# Nanobody substitutions against a bacterial DUF2283 protein

The target is a DUF2283 domain-containing protein from bacteria.

Target sequence: MNISYDKQADAMYIRFQEDKVEKTIKIQEGIIIDINSNGNLLGIELLDVSLKMPLESLSHIGFDFPIEKHKTLTSA

Starting nanobody, numbered sequentially along the chain: QVQLVESGGGLVQPGGSLRLSCAASGITGSIRYMGWYRQAPGKQRELVARSSFDGRTRYADSVKGRFTISRDNDKSTVYLQMNSLKPEDTAVYYCNIIIRLPPPGSYKSSWGQGTQVTVSS

Computed backbone of the complex, before any changes:
């Protein structure tokens, strides 16, 4: 997953995977998604990012994954 | 190649009005924004107004309620209606367009040559 921010455009792009864009859909104002020919999500484009959030928030990314299924935390 | 042609600048008395126009040509990508910046002598270029392709608008605090941005998507043209002009609005006004290019997440910013707006008695 790659996250980029363009300061001039005040736009963020979240890329989940690389593929040819088949369709681009506006979900709501300033939130756009790109999908491939199989209907799989390629990325999300956010516009006017500085109006939606403090730019300081872009310095933190948290991932919460349930790890209990990996048996690394248990005596089982 | 993107070309931007501004018009409508000039000399006006305080309290007067002007309407700026910017026609864009040679667009090869998806427009994300069209808008106006200004630069007064000795100052940094600042955003005045910007319209997103989905119709959302953004204004500098100093111009809210006095300036209105609008677009004609069929002509790839953006307008700035400037009312209740003040001497502080004196600047060169630049048209700006931002286009999304392939691959997604890539953008190109293009600028006009500018049009002078002078507000003085």
């Amino acid at each position: 997953m790659n996250i980029s921010y363009d300061k001039q455009a005040d736009a963020m792009y979240i890329r989940f995977q690389e593929d040819k864009v088949e369709k681009t859909i506006k979900i709501q104002e300033g939130i756009i998604i790109d999908i491939n020919s199989n209907g799989n999500l390629l990325g999300i484009e956010l516009l006017d990012v500085s109006l939606k959030m403090p730019l300081e928030s872009l310095s933190h990314i948290g991932f919460d994954f349930p790890i209990e299924k990996h048996k690394t935390l248990t005596s089982a | 190649q993107v070309q931007l042609v501004e018009s409508g600048g000039g000399l006006v008395q305080p309290g007067g009005s002007l309407r700026l126009s910017c026609a864009a040509s040679g667009i090869t990508g998806s427009i994300r924004y069209m808008g106006w910046y200004r630069q007064a002598p000795g100052k940094q270029r600042e955003l005045v107004a910007r319209s997103s392709f989905d119709g959302r608008t953004r204004y500098a605090d100093s111009v809210k309620g006095r300036f209105t941005i609008s677009r004609d998507n069929d002509k790839s043209t953006v307008y700035l209606q400037m009312n209740s002009l003040k001497p502080e609005d004196t600047a060169v006004y630049y048209c700006n367009i931002i286009i999304r290019l392939p691959p997604p997440g890539s953008y190109k910013s293009s600028w006009g040559q500018g049009t002078q707006v002078t507000v003085s008695s």

Nothing here is measured: every structure and every effect on binding is a computed prediction.

## CDR2 and its target neighbors

What does F53Y do to the starting design? The binder's Phe53, in CDR2, rests against the target's Ile32 and Leu47. Predicted affinity is about the same, so the starting design remains the incumbent, the best design so far. Tyrosine keeps both hydrophobic contacts, and its added hydroxyl finds no evident partner.

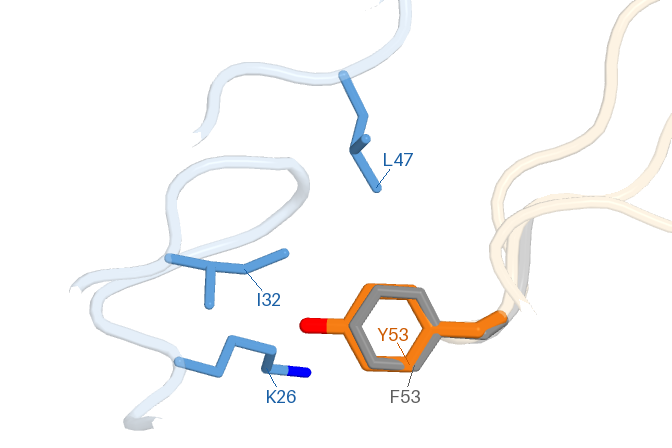
F53Y beside target Lys26, Ile32 and Leu47, with the old side chain in gray, the new one in orange and target residues in blue. Each close-up shows one of several predicted models, with close polar atoms joined by dashes; some don't hold up in repeat predictions, and the text doesn't count them.

How does R58Q compare? The binder's Arg58, also in CDR2, forms a salt bridge with target Asp10, hydrogen-bonds to Ser50 and lies against Leu51. The calculation shows no real preference, and the incumbent stays. Glutamine retains only the Leu51 contact, while binder Tyr33 gains a hydrogen bond to target Asp48, which may offset the loss.

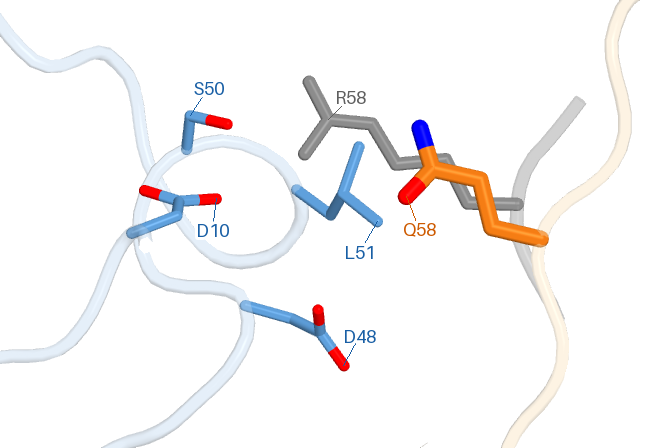
R58Q with target Asp10, Asp48, Ser50 and Leu51.

## CDR3 and CDR2 along the target's polar surface

What follows from G105E+Y107L in CDR3? The binder's Gly105 only grazes target Ser4 and Tyr13, whereas Tyr107 lies across target Asp6, Ala9, Ala11 and Glu45 and hydrogen-bonds to Glu45. This variant is expected to be a weaker binder and is dropped. Glu105 finds no stable partner, and Leu107 reaches only Asp6. Losing the broad ring and its hydroxyl is a plausible cause, though the two substitutions cannot be judged separately.

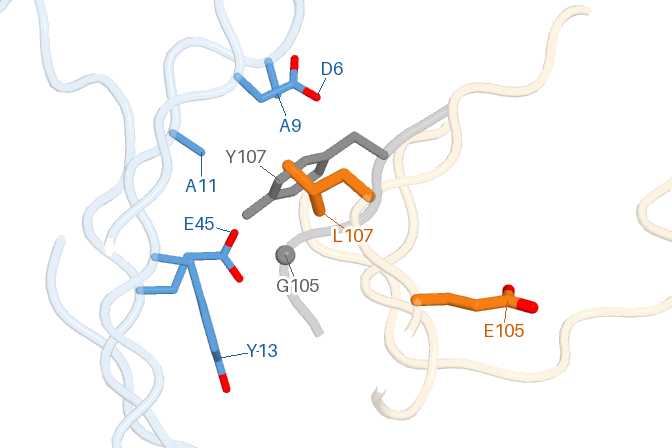
G105E+Y107L with target Asp6, Ala9, Ala11, Tyr13 and Glu45.

How does S52N+P103Y fare? The binder's Ser52, in CDR2, lightly brushes target Asp48, and Pro103, in CDR3, has no lasting contact with the target. The predicted effect is positive, and this variant becomes the incumbent. Asn52 hydrogen-bonds to Asp48, while Tyr103 lies against target Arg15 and Glu18 and hydrogen-bonds to both. Each larger side chain appears to reach polar groups that were underused, but the credit belongs to the pair.

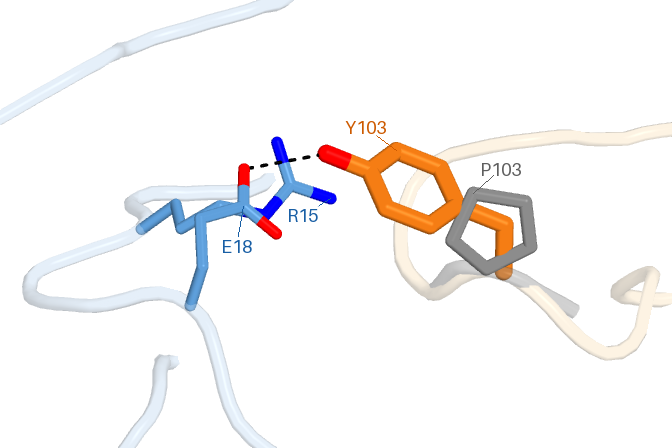
P103Y with target Arg15 and Glu18.

## CDR2 and CDR1 around target Leu47 and Asp48

What does R56L change? In the incumbent, the binder's Arg56 in CDR2 lies along target Glu29 and forms a salt bridge with it, but also sits near the positive Lys52. By the model, the variant is more likely to bind, so Leu56 is carried forward. Leucine fits against target Glu29 and Asp48, and binder Asn52 gains a hydrogen bond to Glu29. Removing the repulsion from Lys52 while still covering the surface may be worth more than the salt bridge.

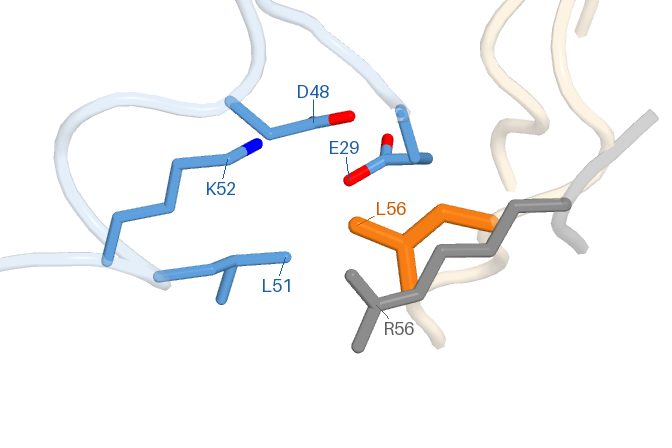
R56L with target Glu29, Asp48, Leu51 and Lys52.

What about R58Y? The binder's Arg58 now forms salt bridges with target Asp10 and Asp48, alongside its Ser50 hydrogen bond and Leu51 contact. The calculation disfavors the variant, and arginine stays. Tyrosine keeps only Leu51. Binder Arg50 takes over the two aspartates but gives up its hydrogen bond to the backbone of target Gln8. Since glutamine was tolerated in an earlier background, lost charge may not be the whole explanation; the ring's bulk could also matter.

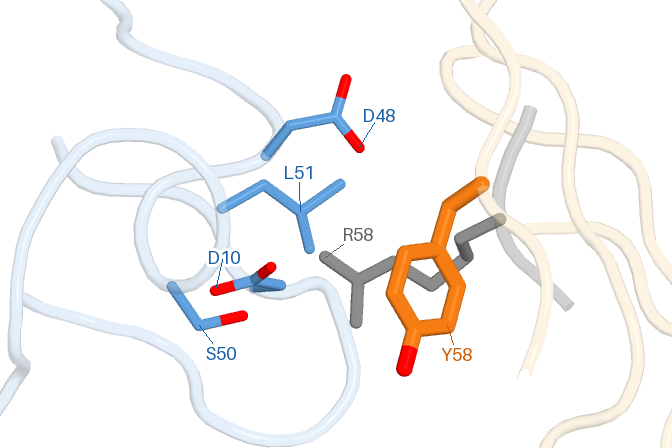
R58Y with target Asp10, Asp48, Ser50 and Leu51.

What happens with R32Y? The binder's Arg32, in CDR1, rests on target Glu45 and Leu47 and forms a salt bridge with Glu45. Predicted affinity is lower, so the substitution is set aside. Tyrosine touches the same residues, but a neutral hydrogen bond replaces the charge pair. The neighboring binder Tyr33 also loses its hold on target Ala9 and Asp10, so the cost probably extends beyond position 32.

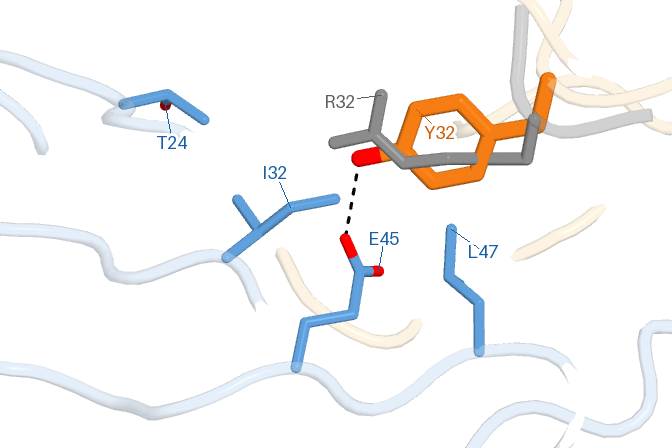
R32Y with target Thr24, Ile32, Glu45 and Leu47.

Where does F53I lead? The ring of the binder's Phe53 now contacts target Lys26, Ile32 and Leu47. The variant is expected to be a stronger binder and takes over as the incumbent. Isoleucine itself only skims Leu47, but binder Arg32 now reaches target Ile32, and binder Asp54 no longer sits close to the like charge of target Glu29. A smaller side chain may let its neighbors settle better, something neither phenylalanine nor tyrosine would offer.

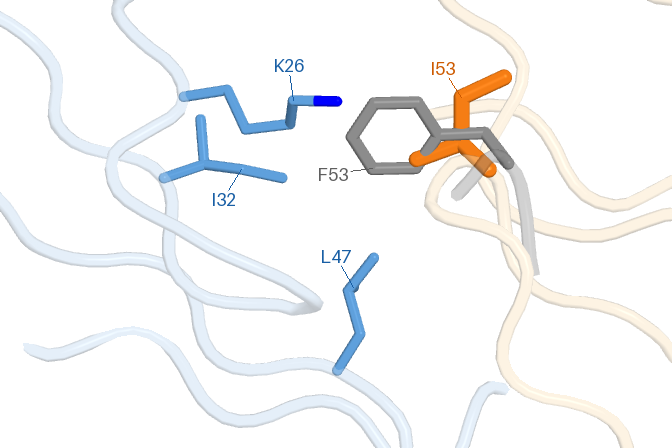
F53I with target Lys26, Ile32 and Leu47.

## The CDR loops from target Glu29 to Arg15

What is the effect of L56E+R100G? The binder's Leu56 covers target Glu29 and Asp48, and Arg100 in CDR3 forms salt bridges with target Asp34 and Glu45. The predicted effect is strongly negative, and the pair is discarded. Glu56 gains a salt bridge to target Lys52 but brings negative charge close to Glu29 and Asp48, while Gly100 makes no steady contact. Both changes look poorly matched to an acidic surface, though their shares are unknown.

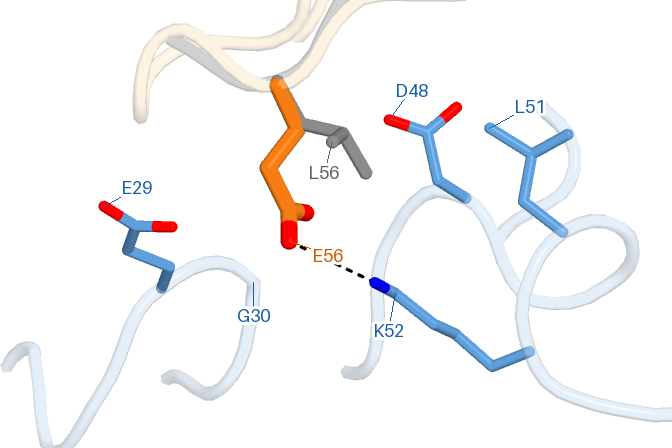
L56E with target Glu29, Gly30, Asp48, Leu51 and Lys52.

How does R50Y+P104Y turn out? The binder's Arg50, in CDR2, hydrogen-bonds to the backbone of target Gln8. Its Pro104, in CDR3, nestles against target Tyr13 and Val21 and makes a backbone hydrogen bond to Arg15. By the model, the variant is far less likely to bind, so the incumbent holds. Tyr50 has no consistent partner and Tyr104 merely grazes Arg15. The rings apparently reproduce neither arginine's hydrogen bond nor proline's compact fit, and either loss could dominate.

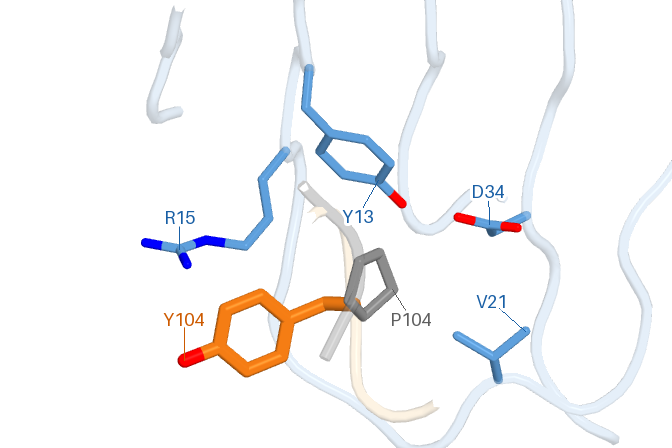
P104Y with target Tyr13, Arg15, Val21 and Asp34.

What does Y33H do in CDR1? The binder's Tyr33 hydrogen-bonds to the backbone of target Ala9, Asp10 and Asp48 and presses against Ala9, Leu47 and Asp48. The variant is disfavored by the calculation and is not kept. Histidine holds on to Ala9 alone. It is probably too short to span the gap between the target segments that tyrosine links.

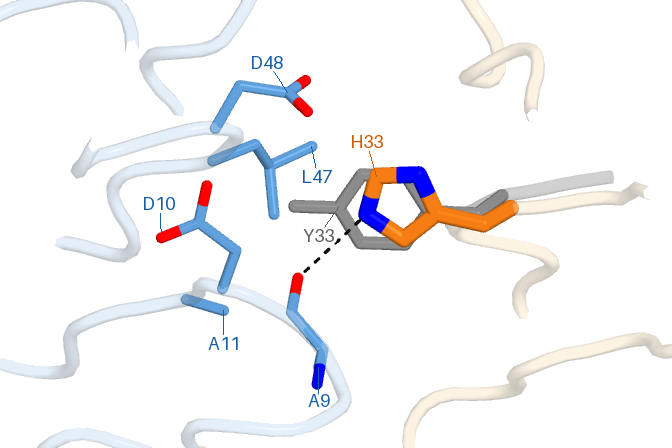
Y33H with target Ala9, Asp10, Ala11, Leu47 and Asp48.

What comes of P102R? The binder's Pro102, in CDR3, has no steady contact with the target. The predicted effect is neutral, leaving the incumbent in place. Arginine finds no regular partner either, which suggests that added charge does little without a target group within reach.

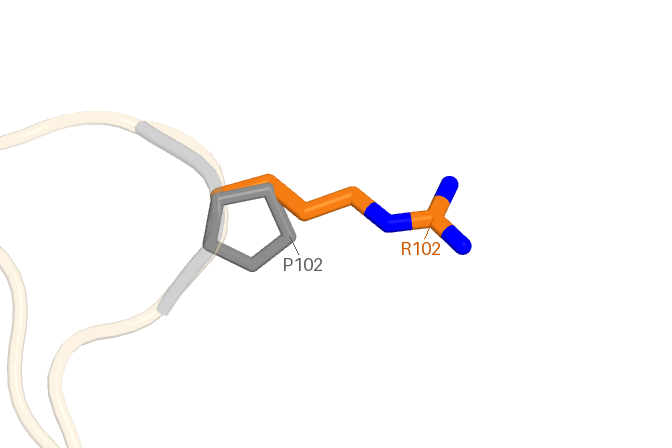
P102R, with no target residue close enough to be drawn.

How does L56I+G105N compare? The binder's Leu56 lies against target Glu29 and Asp48, while Gly105 just brushes target Tyr13 and Arg15. Predicted affinity is much lower, and neither substitution is adopted. Ile56 makes only glancing contact with leucine's partners. Asn105 meets Tyr13, but binder Tyr103 loses its hydrogen bond to Arg15. Branching nearer the backbone at 56, crowding at 105, or both could be responsible.

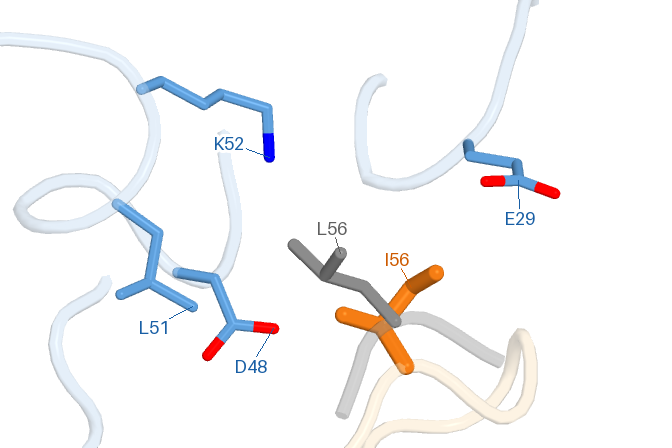
L56I with target Glu29, Asp48, Leu51 and Lys52.

What results from Y33N+Y103L? The binder's Tyr33 links the target's Ala9 and Asp10 with Leu47 and Asp48, and Tyr103 engages target Arg15 and Glu18. A much weaker binder is expected, so both tyrosines stay. Asn33 keeps only a hydrogen bond to the Ala9 backbone, and Leu103 has no stable contact. The shortfall at 33 resembles that with histidine, and leucine's side chain cannot hydrogen-bond, but this variant does not separate the two costs.

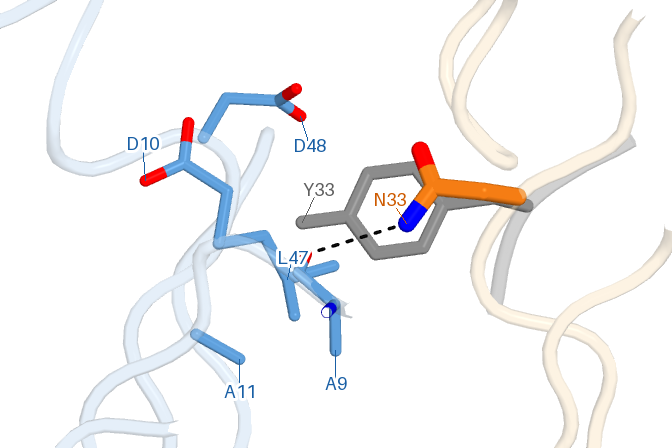
Y33N with target Ala9, Asp10, Ala11, Leu47 and Asp48.

## CDR3 and the CDR2 turn

How does I99V fare? The binder's Ile99, in CDR3, makes no sustained contact with the target. Predicted affinity is essentially unchanged, and isoleucine is retained. Valine also stays clear of the target, so this conservative trim probably leaves the interface as it was.

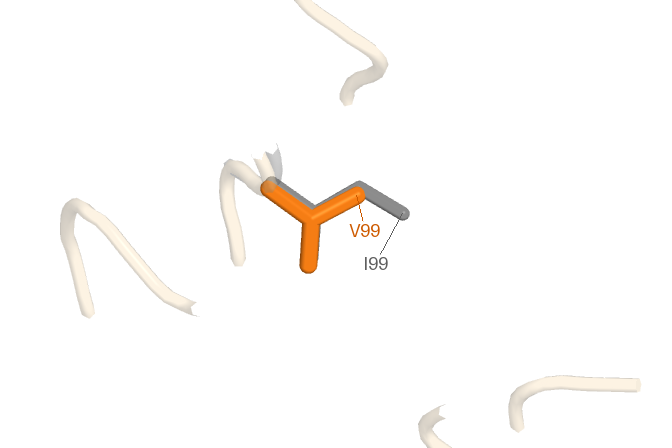
I99V, with no target residue near enough to be shown.

What follows from D54A? The binder's Asp54, in CDR2, contacts target Lys26 and Glu29, forms a salt bridge with Lys26 and hydrogen-bonds to the backbone of Gly30. The calculation strongly disfavors the variant, and it is dropped. Alanine keeps only the Glu29 contact, and binder Asn52 and Leu56 both lose their hold on that residue. The carboxylate therefore seems to anchor this whole stretch of CDR2 as well as making its own bonds.

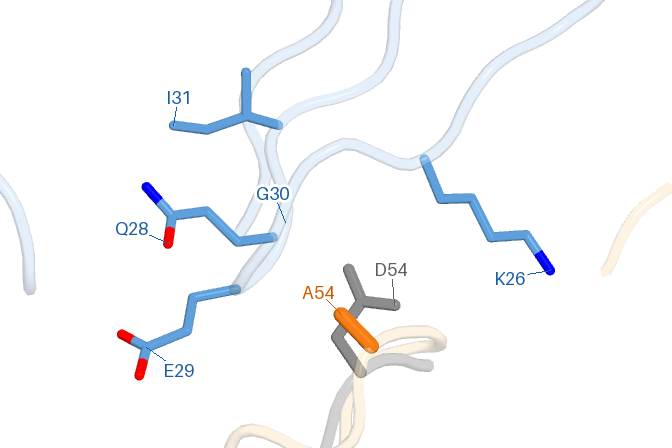
D54A with target Lys26, Gln28, Glu29, Gly30 and Ile31.

What does G105A do by itself? The binder's Gly105 sits at the fringe of target Tyr13 and Arg15. This variant is less likely to bind, by the model, and glycine stays. Alanine gains contact with Tyr13, but binder Tyr103 loses its hydrogen bonds to target Arg15 and Glu18, and binder Pro104 loses its backbone bond to Arg15. Glycine may permit a loop shape that side chains hinder, consistent with the paired variants that placed glutamate or asparagine here.

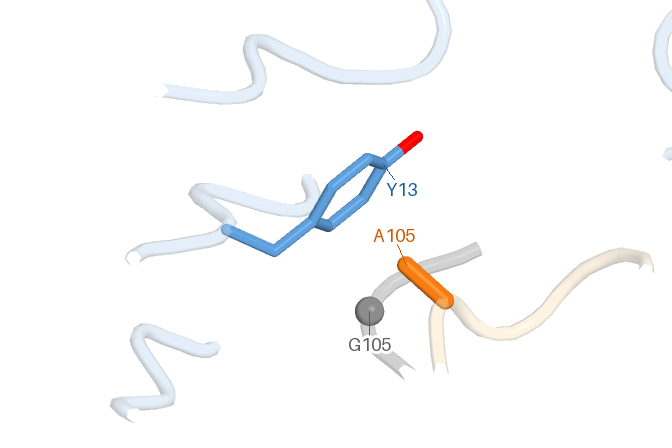
G105A with target Tyr13.

What happens with R32S+P104A? The binder's Arg32 lies against target Ile32, Glu45 and Leu47, with a salt bridge to Glu45, while Pro104 engages target Tyr13, Val21 and Arg15. The predicted effect is negative and large, so the incumbent stands. The model cannot place this variant on the target reliably, so its new contacts cannot be read. Shrinking side chains at two separate contact sites may remove too much support, but neither can be singled out.

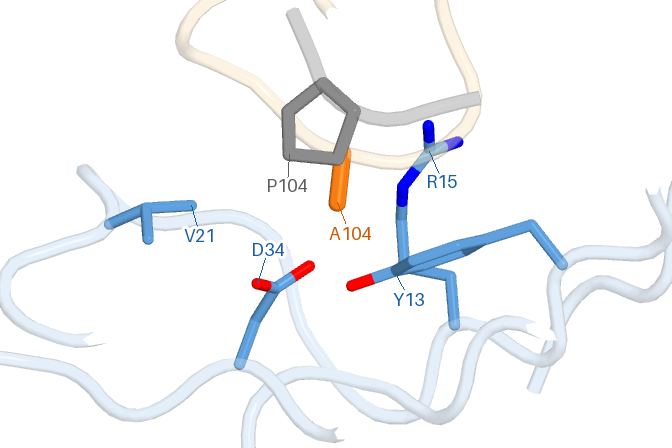
P104A with target Tyr13, Arg15, Val21 and Asp34.

What does S109T change? The binder's Ser109, in CDR3, hydrogen-bonds to target Gln8. The variant is expected to bind about as well as the incumbent, which is kept. Threonine preserves the hydrogen bond and adds some contact with Gln8, suggesting that either small hydroxyl side chain serves.

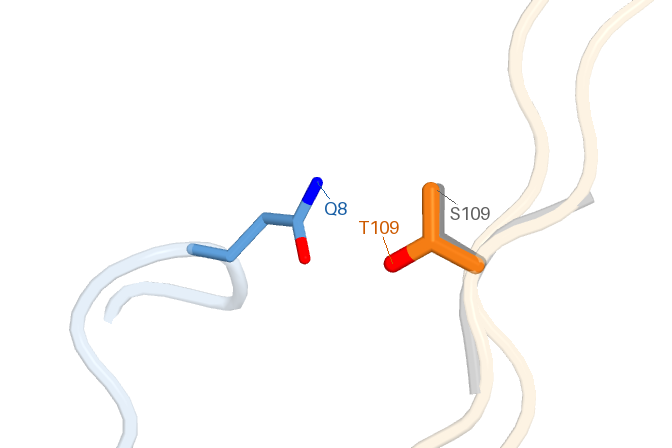
S109T with target Gln8.

## What this target wants from a binder

The best design carries S52N+F53I+R56L+P103Y. Its predicted affinity is far higher than that of the starting nanobody, and its interface is modelled with confidence.

Final sequence: QVQLVESGGGLVQPGGSLRLSCAASGITGSIRYMGWYRQAPGKQRELVARSNIDGLTRYADSVKGRFTISRDNDKSTVYLQMNSLKPEDTAVYYCNIIIRLPYPGSYKSSWGQGTQVTVSS

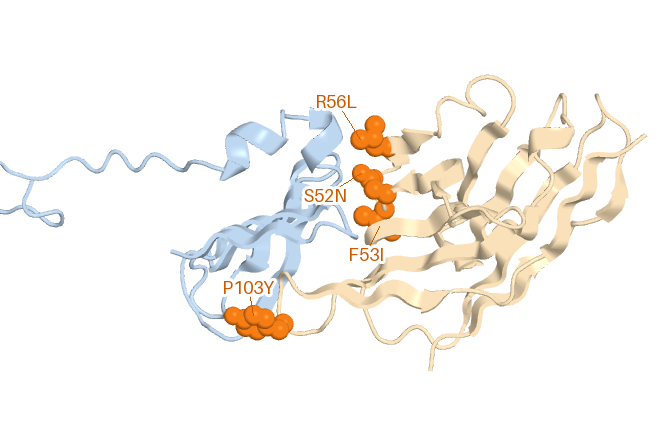
The whole final complex, with the target in pale blue, the binder in pale orange and the side chains that differ from the start as orange spheres.

In CDR1, the predictions favor arginine at binder position 32, paired with target Glu45, and tyrosine at 33, long enough to link the target's Ala9 region with Leu47 and Asp48.

In CDR2, they favor aspartate at 54 for target Lys26 and the Gly30 backbone, isoleucine over an aromatic ring at 53, and neutral leucine over arginine at 56, amid the target's mixed charges. Arginine suits position 58, although glutamine was tolerated in the starting design. Binder Asn52 hydrogen-bonds to target Glu29 and Asp48, and binder Arg50 to the Gln8 backbone, but neither was varied alone.

In CDR3, the favored design sets Arg100 against target Asp34 and Glu45, Tyr103 against Arg15 and Glu18, Pro104 against Tyr13 and Val21, and Tyr107 across Asp6, Ala9, Ala11 and Glu45. The evidence for these comes from paired substitutions. Glycine is preferred at 105, while positions 99, 102 and 109 accept the changes tried without gain.

The predictions argue against shortening the side chain at binder position 33, removing the charge at 32 or 54, placing tyrosine at 58, adding bulk at 105 and, less certainly, putting an acid at 56. A substitution is best judged together with its neighbors, because a new contact can cost the bonds next to it.